# Mutating a nanobody against a Bacillus DUF960 protein

The starting nanobody lays CDR2 and nearby framework against hydrophobic and acidic residues of its target, a DUF960 domain-containing protein from Bacillus. CDR1 meets a target histidine, and CDR3 follows the target's N-terminal stretch. All structures and binding outcomes here are computed, not measured.

Target: MANELNISGVSPILLQHIKKWRLYRETDRDAIYTIELAAVYHSRTIVVLFKDVSAVTIRDMETLSDLSDGLLHIEMQPQGMYLVEEWEEQTFRFYCRQYEVTEVE

Starting nanobody: ELQLVESGGGLVQAGGSLTVSCAASGFTVSSNDMGWSRQAPGKERELVAYIAYSGKTKYEDTVKGRFTISRDNAKNTLYLQMNSLKPEDTAMYYCARFPLGTSPFAYWGQGTQVTVSG

Predicted complex (target, then binder):
Amino acid sequence: MANELNISGVSPILLQHIKKWRLYRETDRDAIYTIELAAVYHSRTIVVLFKDVSAVTIRDMETLSDLSDGLLHIEMQPQGMYLVEEWEEQTFRFYCRQYEVTEVE
Amino acid sequence: ELQLVESGGGLVQAGGSLTVSCAASGFTVSSNDMGWSRQAPGKERELVAYIAYSGKTKYEDTVKGRFTISRDNAKNTLYLQMNSLKPEDTAMYYCARFPLGTSPFAYWGQGTQVTVSG
Repeated sequence: MANELNISGVSPILLQHIKKWRLYRETDRDAIYTIELAAVYHSRTIVVLFKDVSAVTIRDMETLSDLSDGLLHIEMQPQGMYLVEEWEEQTFRFYCRQYEVTEVE
Repeated sequence: ELQLVESGGGLVQAGGSLTVSCAASGFTVSSNDMGWSRQAPGKERELVAYIAYSGKTKYEDTVKGRFTISRDNAKNTLYLQMNSLKPEDTAMYYCARFPLGTSPFAYWGQGTQVTVSG
């Protein structure tokens, strides 16, 4: 595999549209929140769970609901957190400690 | 064997234009999500331009309106046309093929140097 390089665990993902967005915590015993993002990607459904999120901003709910072909960009930061954002318009922006990507179907 | 070979870099004066190219082999450019990243000395590599397999393009804020990503399916080649170049665009430019799904890896070329003198 010549020229294959680890890019700090990040590949940009073009989200055709968002199917589900949730912010929740798994237990009331701590303040660790999860964002669940389900979206269409390459005409399939992906689910991304962003764990231990912080500094969450959303431009507004209508813009988030209407997002079409938004680029999900995940970038490792110096302190070991990931910066997560919609790249061009920052329709959403937050930090997380880990994330998991699952394809459904 | 997968290969990405960048070319077309060089020295250019501020305000000038330059096109860099990435010849791909071992896969079809138009069937993949592709992009250009750059790395200046002492800086982290940053995504500059992205083109999805569908043809949808996205750009980093500081290059919008100045840079254009495109591809030529007959030549299996990815391009970055850079106009109105600034000294802060000086960097090694890397062609990338992004994997689908959960992989933390991308395929990169060796890069081509673009130097903008002010």

Numbering is sequential along each chain, not an antibody scheme, and residues are the nanobody's unless marked as the target's. Each variant is compared with the parent sequence, the best design so far.

## Y53N and K58Y

Problem: What follows when CDR2 trades tyrosine for asparagine and lysine for tyrosine?

Solution: Predicted binding is reduced. N53 only grazes target H42, where tyrosine packed. Y58 keeps most of lysine's contacts but loses the salt bridge to target E88. Either loss could be responsible.

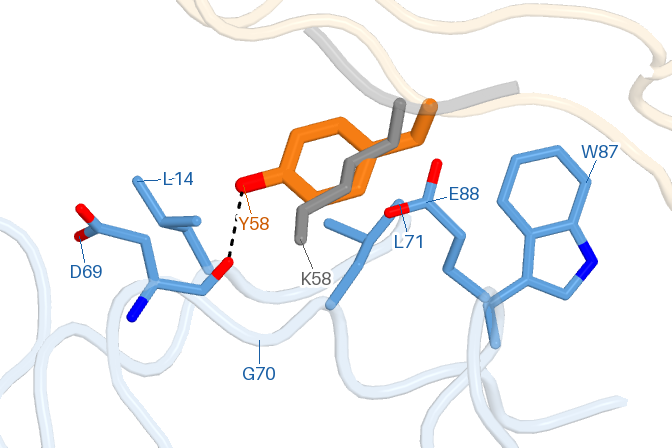
K58Y (old side chain gray, new orange) is shown with target L14, D69, L71, W87 and E88 (blue). Throughout, dashed lines are the polar contacts of just the one model drawn; the discussion ignores those that don't recur across predictions.

## K58V and Y107S

Problem: How do smaller side chains in CDR2 and CDR3 fare?

Solution: They are predicted to destabilize the complex greatly, leaving no reliable pose. Valine cannot replace lysine's salt bridge to target E88, and serine lacks the ring that met target E4.

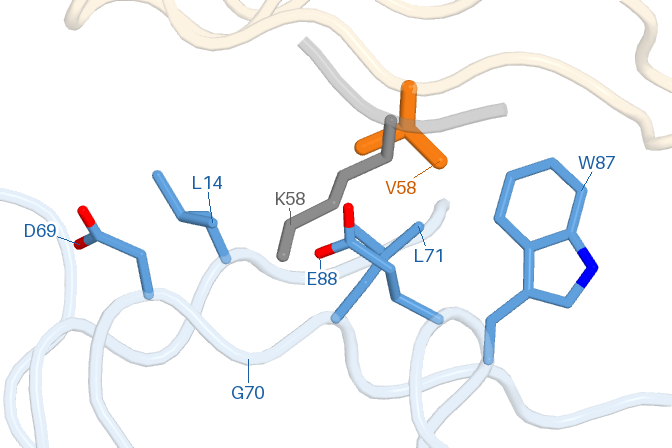
K58V is shown with target L14, D69, L71, W87 and E88.

## F98L

Problem: What does exchanging this CDR3 ring for leucine do?

Solution: It is expected to hurt. Both residues rest against target P12, so the contacts leave this unexplained, though aromatic rings often stack well on proline.

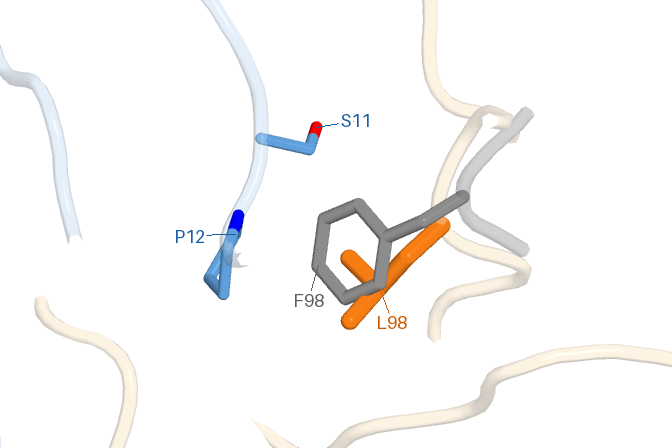
F98L appears beside target S11 and P12.

## K56F

Problem: How does phenylalanine compare with this CDR2 lysine?

Solution: Predicted binding is reduced. Both touch target L14 and D69, but a positive charge probably suits the aspartate better. G101 also loses its backbone hydrogen bond to target Y41.

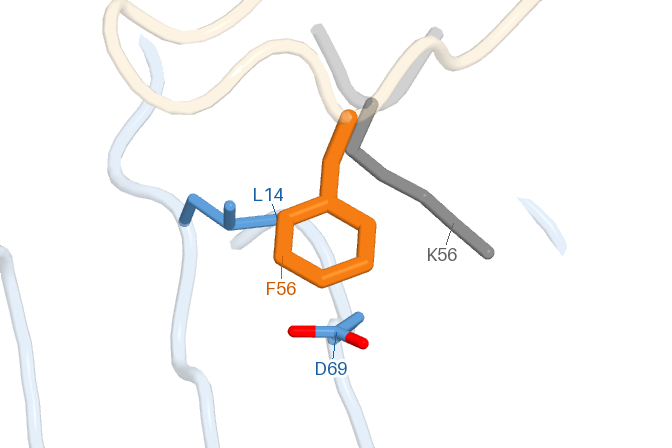
K56F appears beside target L14 and D69.

## F98Y and S103T

Problem: What comes of adding a hydroxyl and a methyl to CDR3?

Solution: Predicted binding is improved, and this becomes the parent sequence. Y98 still lies against target P12, T103 still only skims target S11, and W108 replaces F105 against target N6. These contacts reveal no clear cause.

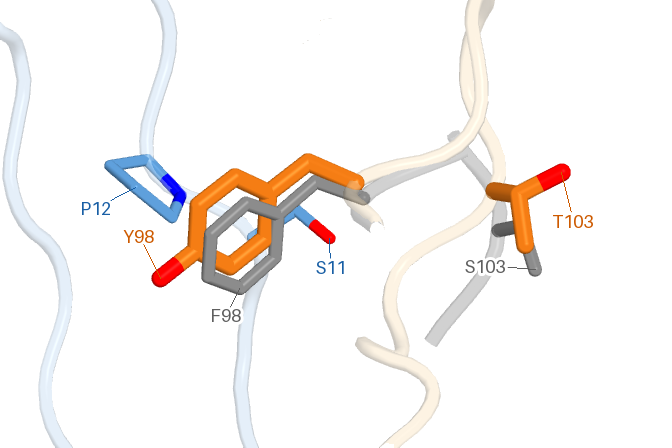
F98Y and S103T are shown with target S11 and P12.

## D33I

Problem: What happens when this CDR1 acid becomes hydrophobic?

Solution: Predicted binding is sharply reduced, and the nanobody's placement becomes uncertain. D33 hydrogen-bonds to target H42, which isoleucine's side chain cannot do, a likely cause.

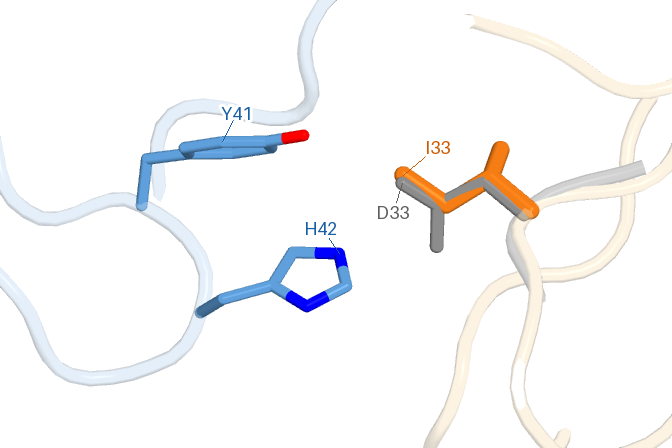
D33I, overlaid on the earlier pose, is shown with target Y41 and H42.

## F105T

Problem: How does a small polar residue fare in place of this CDR3 ring?

Solution: F105T is predicted to stabilize the complex and is carried forward. Packing against target I7 and S8 gives way to a backbone hydrogen bond to target S11, while P104 gains contact with target V10. The smaller residue may let the two loops settle closer.

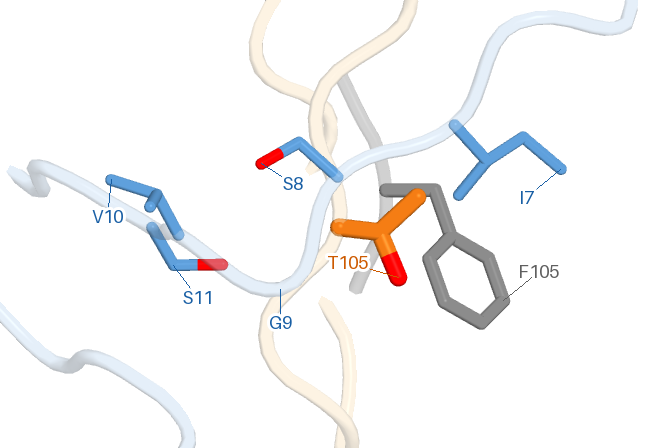
F105T appears with target residues I7 through S11.

## P99V, T102P, T103R and Y107I

Problem: What results from moving a proline, adding a charge and removing a ring in CDR3?

Solution: The set is expected to help and joins the parent sequence. Where T103 made only glancing contact, R103 hydrogen-bonds to target Y82 and lies against target Y99. P102, like threonine, bonds to the backbone of target V101 and may stiffen the loop. P104 gains a backbone bond with target S11.

V99 remains peripheral, and I107 largely gives up tyrosine's contact with target I7. No single mutation can take the credit.

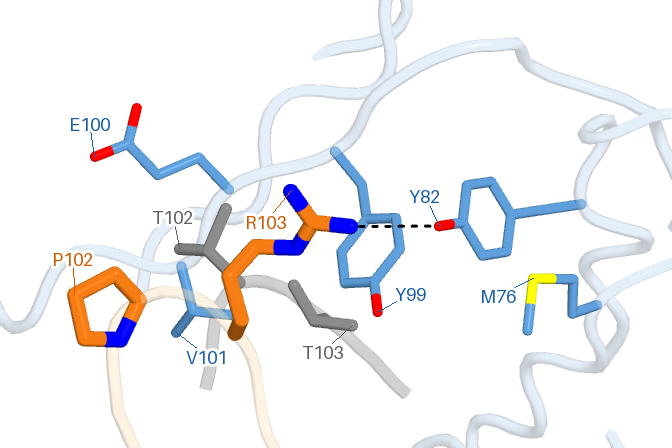
T103R and T102P are shown with target M76, Y82, Y99 and V101.

## D33N, Y59R, V99D and R103G

Problem: What does redistributing charge across all three CDRs do?

Solution: Predicted binding is greatly reduced. N33 keeps aspartate's hydrogen bond to target Y41 but loses target H42. G103 bonds through its backbone to target Y99 but loses target Y82. R59 stays marginal, and although D99 gains a backbone bond to target S11, P102 and P104 lose their backbone bonds. Several losses probably combine.

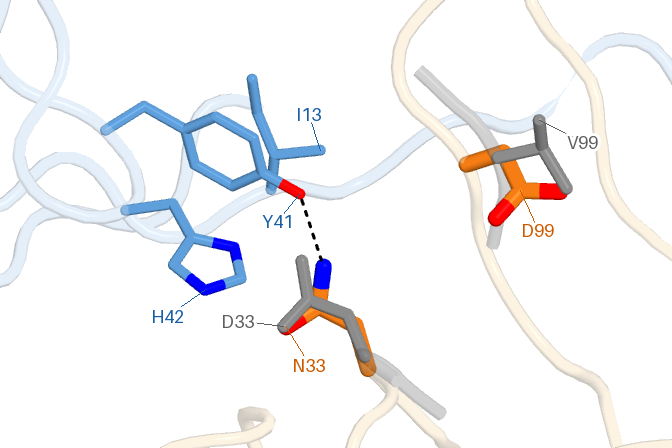
D33N and V99D appear with target I13, Y41 and H42.

## D33N and K56N

Problem: How do neutral amides compare with these CDR1 and CDR2 charges?

Solution: They are expected to hurt badly, and no dependable pose emerges. The charges beside target H42 and D69, respectively, disappear together, so both may contribute.

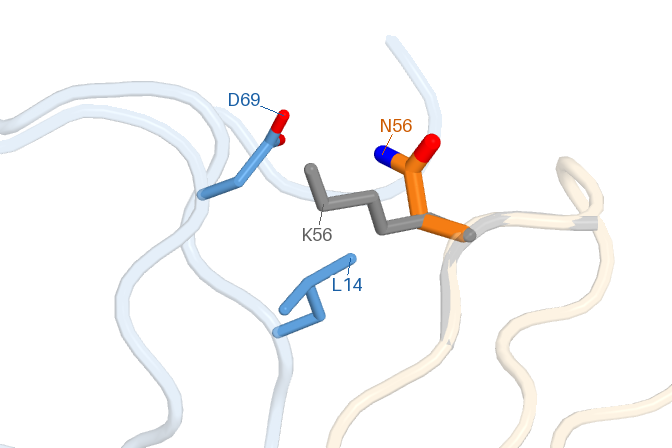
K56N, overlaid on the earlier pose, is shown with target L14 and D69.

## D33R and K58L

Problem: What follows from reversing a CDR1 charge and removing one from CDR2?

Solution: The pair is predicted to destabilize the complex severely, leaving its geometry unresolved. Arginine may fit poorly at target Y41 and H42, and leucine cannot form lysine's bonds to target D69 and E88.

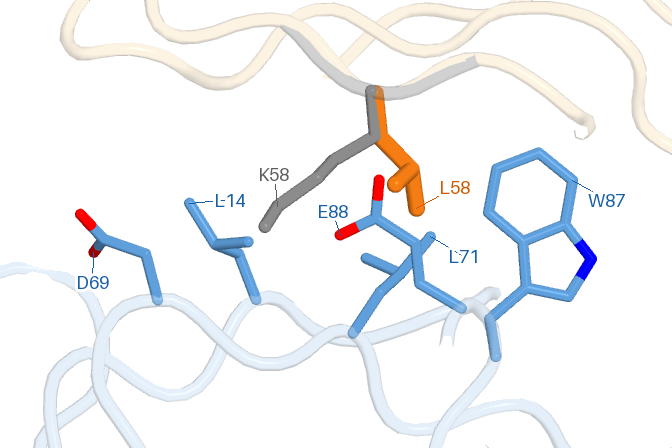
K58L, overlaid on the earlier pose, appears with target L14, D69, W87 and E88.

## K58L, Y98D, A106V and I107T

Problem: How does a CDR2 leucine fare alongside three CDR3 mutations?

Solution: Predicted binding is strongly reduced, with no trustworthy placement. Removing the lysine at target E88 and the ring at target P12 plausibly matters. The effects of replacing A106, backbone-paired with target S8, and peripheral I107 cannot be separated out.

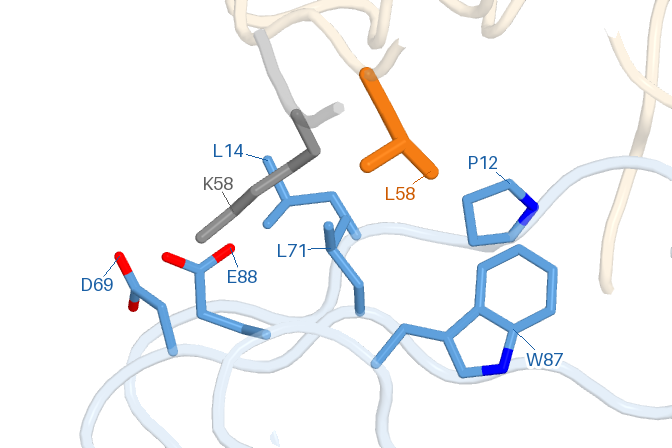
K58L is shown with target P12, L14, D69, W87 and E88.

## D33A

Problem: What does trimming this CDR1 side chain to a methyl do?

Solution: It is expected to hurt greatly, and the pose becomes uncertain. Since small alanine and bulky isoleucine both fare poorly, lost hydrogen bonding, here to target Y41 and H42, is a likelier cause than crowding.

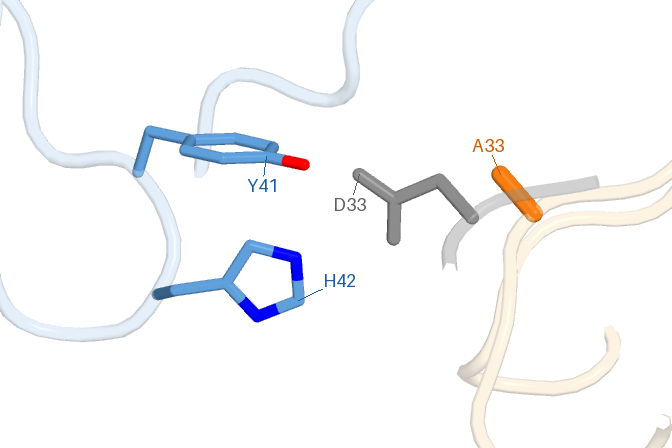
D33A appears beside target Y41 and H42.

## Y98D

Problem: How does this CDR3 aspartate fare alone?

Solution: Predicted binding is much reduced. D98 gains a hydrogen bond to target S11 but leaves target P12. The pose shifts, breaking K64's salt bridge to target E88 and P102's bond to target V101. As with F98L, the result suggests that a ring belongs here.

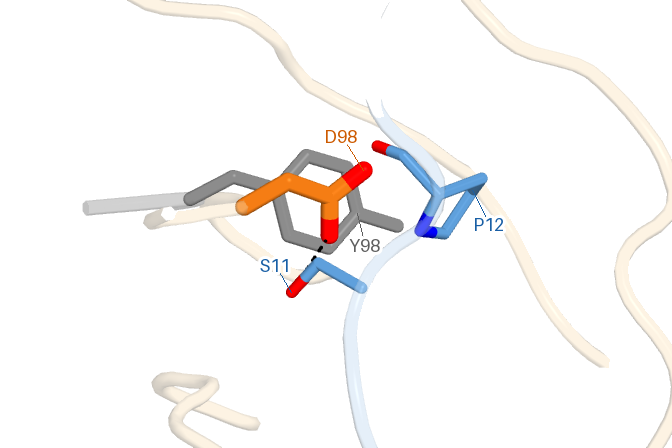
Y98D appears beside target S11 and P12.

## D33N, Y50L, A52V and K56Y

Problem: What comes of a CDR1 amide combined with a reshaped CDR2?

Solution: The variant is predicted to destabilize the complex heavily and cannot be placed with confidence. It removes the charges beside target H42 and D69 and the ring covering target P12, L14 and L71, while enlarging a residue near target L14. Their individual costs are unknown.

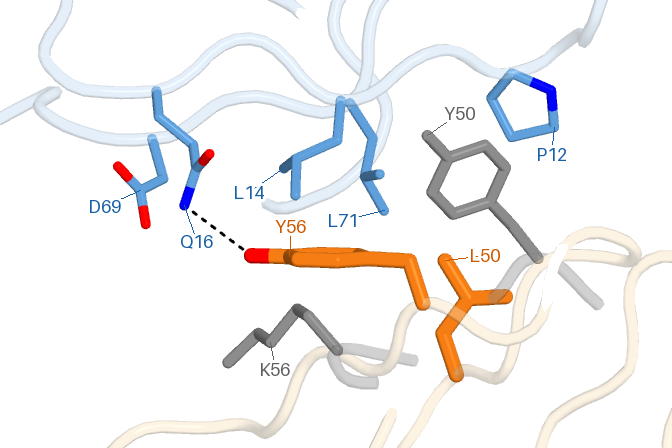
K56Y and Y50L are shown with target P12, L14, Q16, D69 and L71.

## Y59D and L100F

Problem: What happens with an acid in CDR2 and a larger hydrophobic residue in CDR3?

Solution: Predicted binding is greatly reduced. D59 loses tyrosine's faint contacts. F100 still meets target I13, Y41 and V101 and now reaches target V48, I74 and Y99, but the pose shifts. D33, Y50 and K56 lose packing against target H42, L14 and D69, respectively. The ring may displace the nanobody, though D59 could contribute.

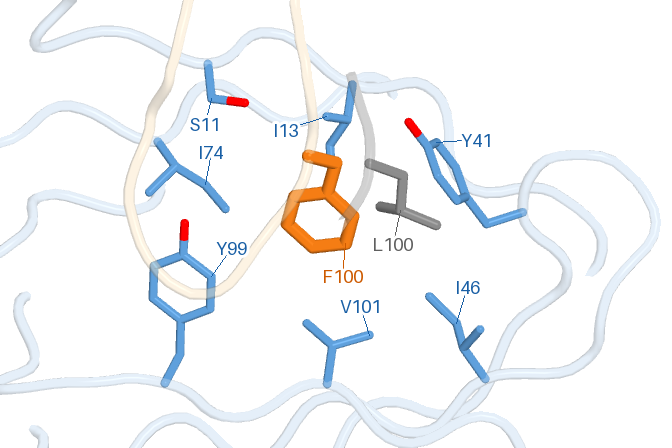
L100F appears with target I13, Y41, I74, Y99 and V101.

## What this target wants

The best design carries F98Y, P99V, T102P, S103R, F105T and Y107I, and its predicted binding is greatly improved over the start, with a confidently modelled interface.

Final nanobody: ELQLVESGGGLVQAGGSLTVSCAASGFTVSSNDMGWSRQAPGKERELVAYIAYSGKTKYEDTVKGRFTISRDNAKNTLYLQMNSLKPEDTAMYYCARYVLGPRPTAIWGQGTQVTVSG

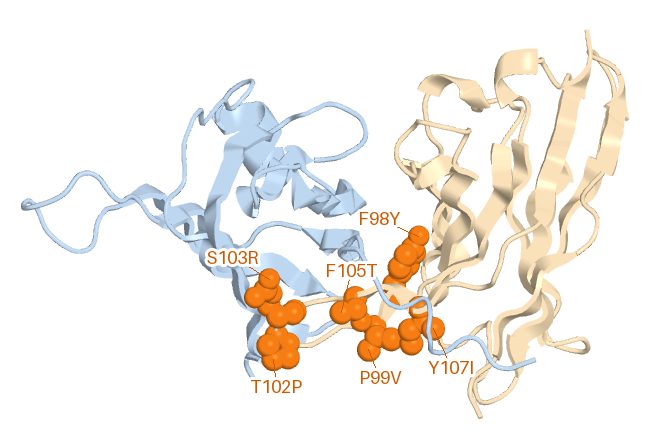
The final complex shows the target in pale blue and the nanobody in pale orange, with mutated side chains as orange spheres.

The predictions favor aspartate at 33 for target Y41 and H42, an aromatic ring at 98 for target P12, lysine at 56 beside target D69, and threonine over phenylalanine at 105. Single mutations support each choice.

Combined mutations suggest, less firmly, keeping K58 for target E88, Y50 and L100 for hydrophobic packing, and R103 for target Y82 and Y99, within a CDR3 whose backbone pairs with target S8, S11 and V101.

The predictions disfavor removing the charges at 33, 56 and 58, stripping the ring from 98, and gaining new contacts at the expense of the established pose.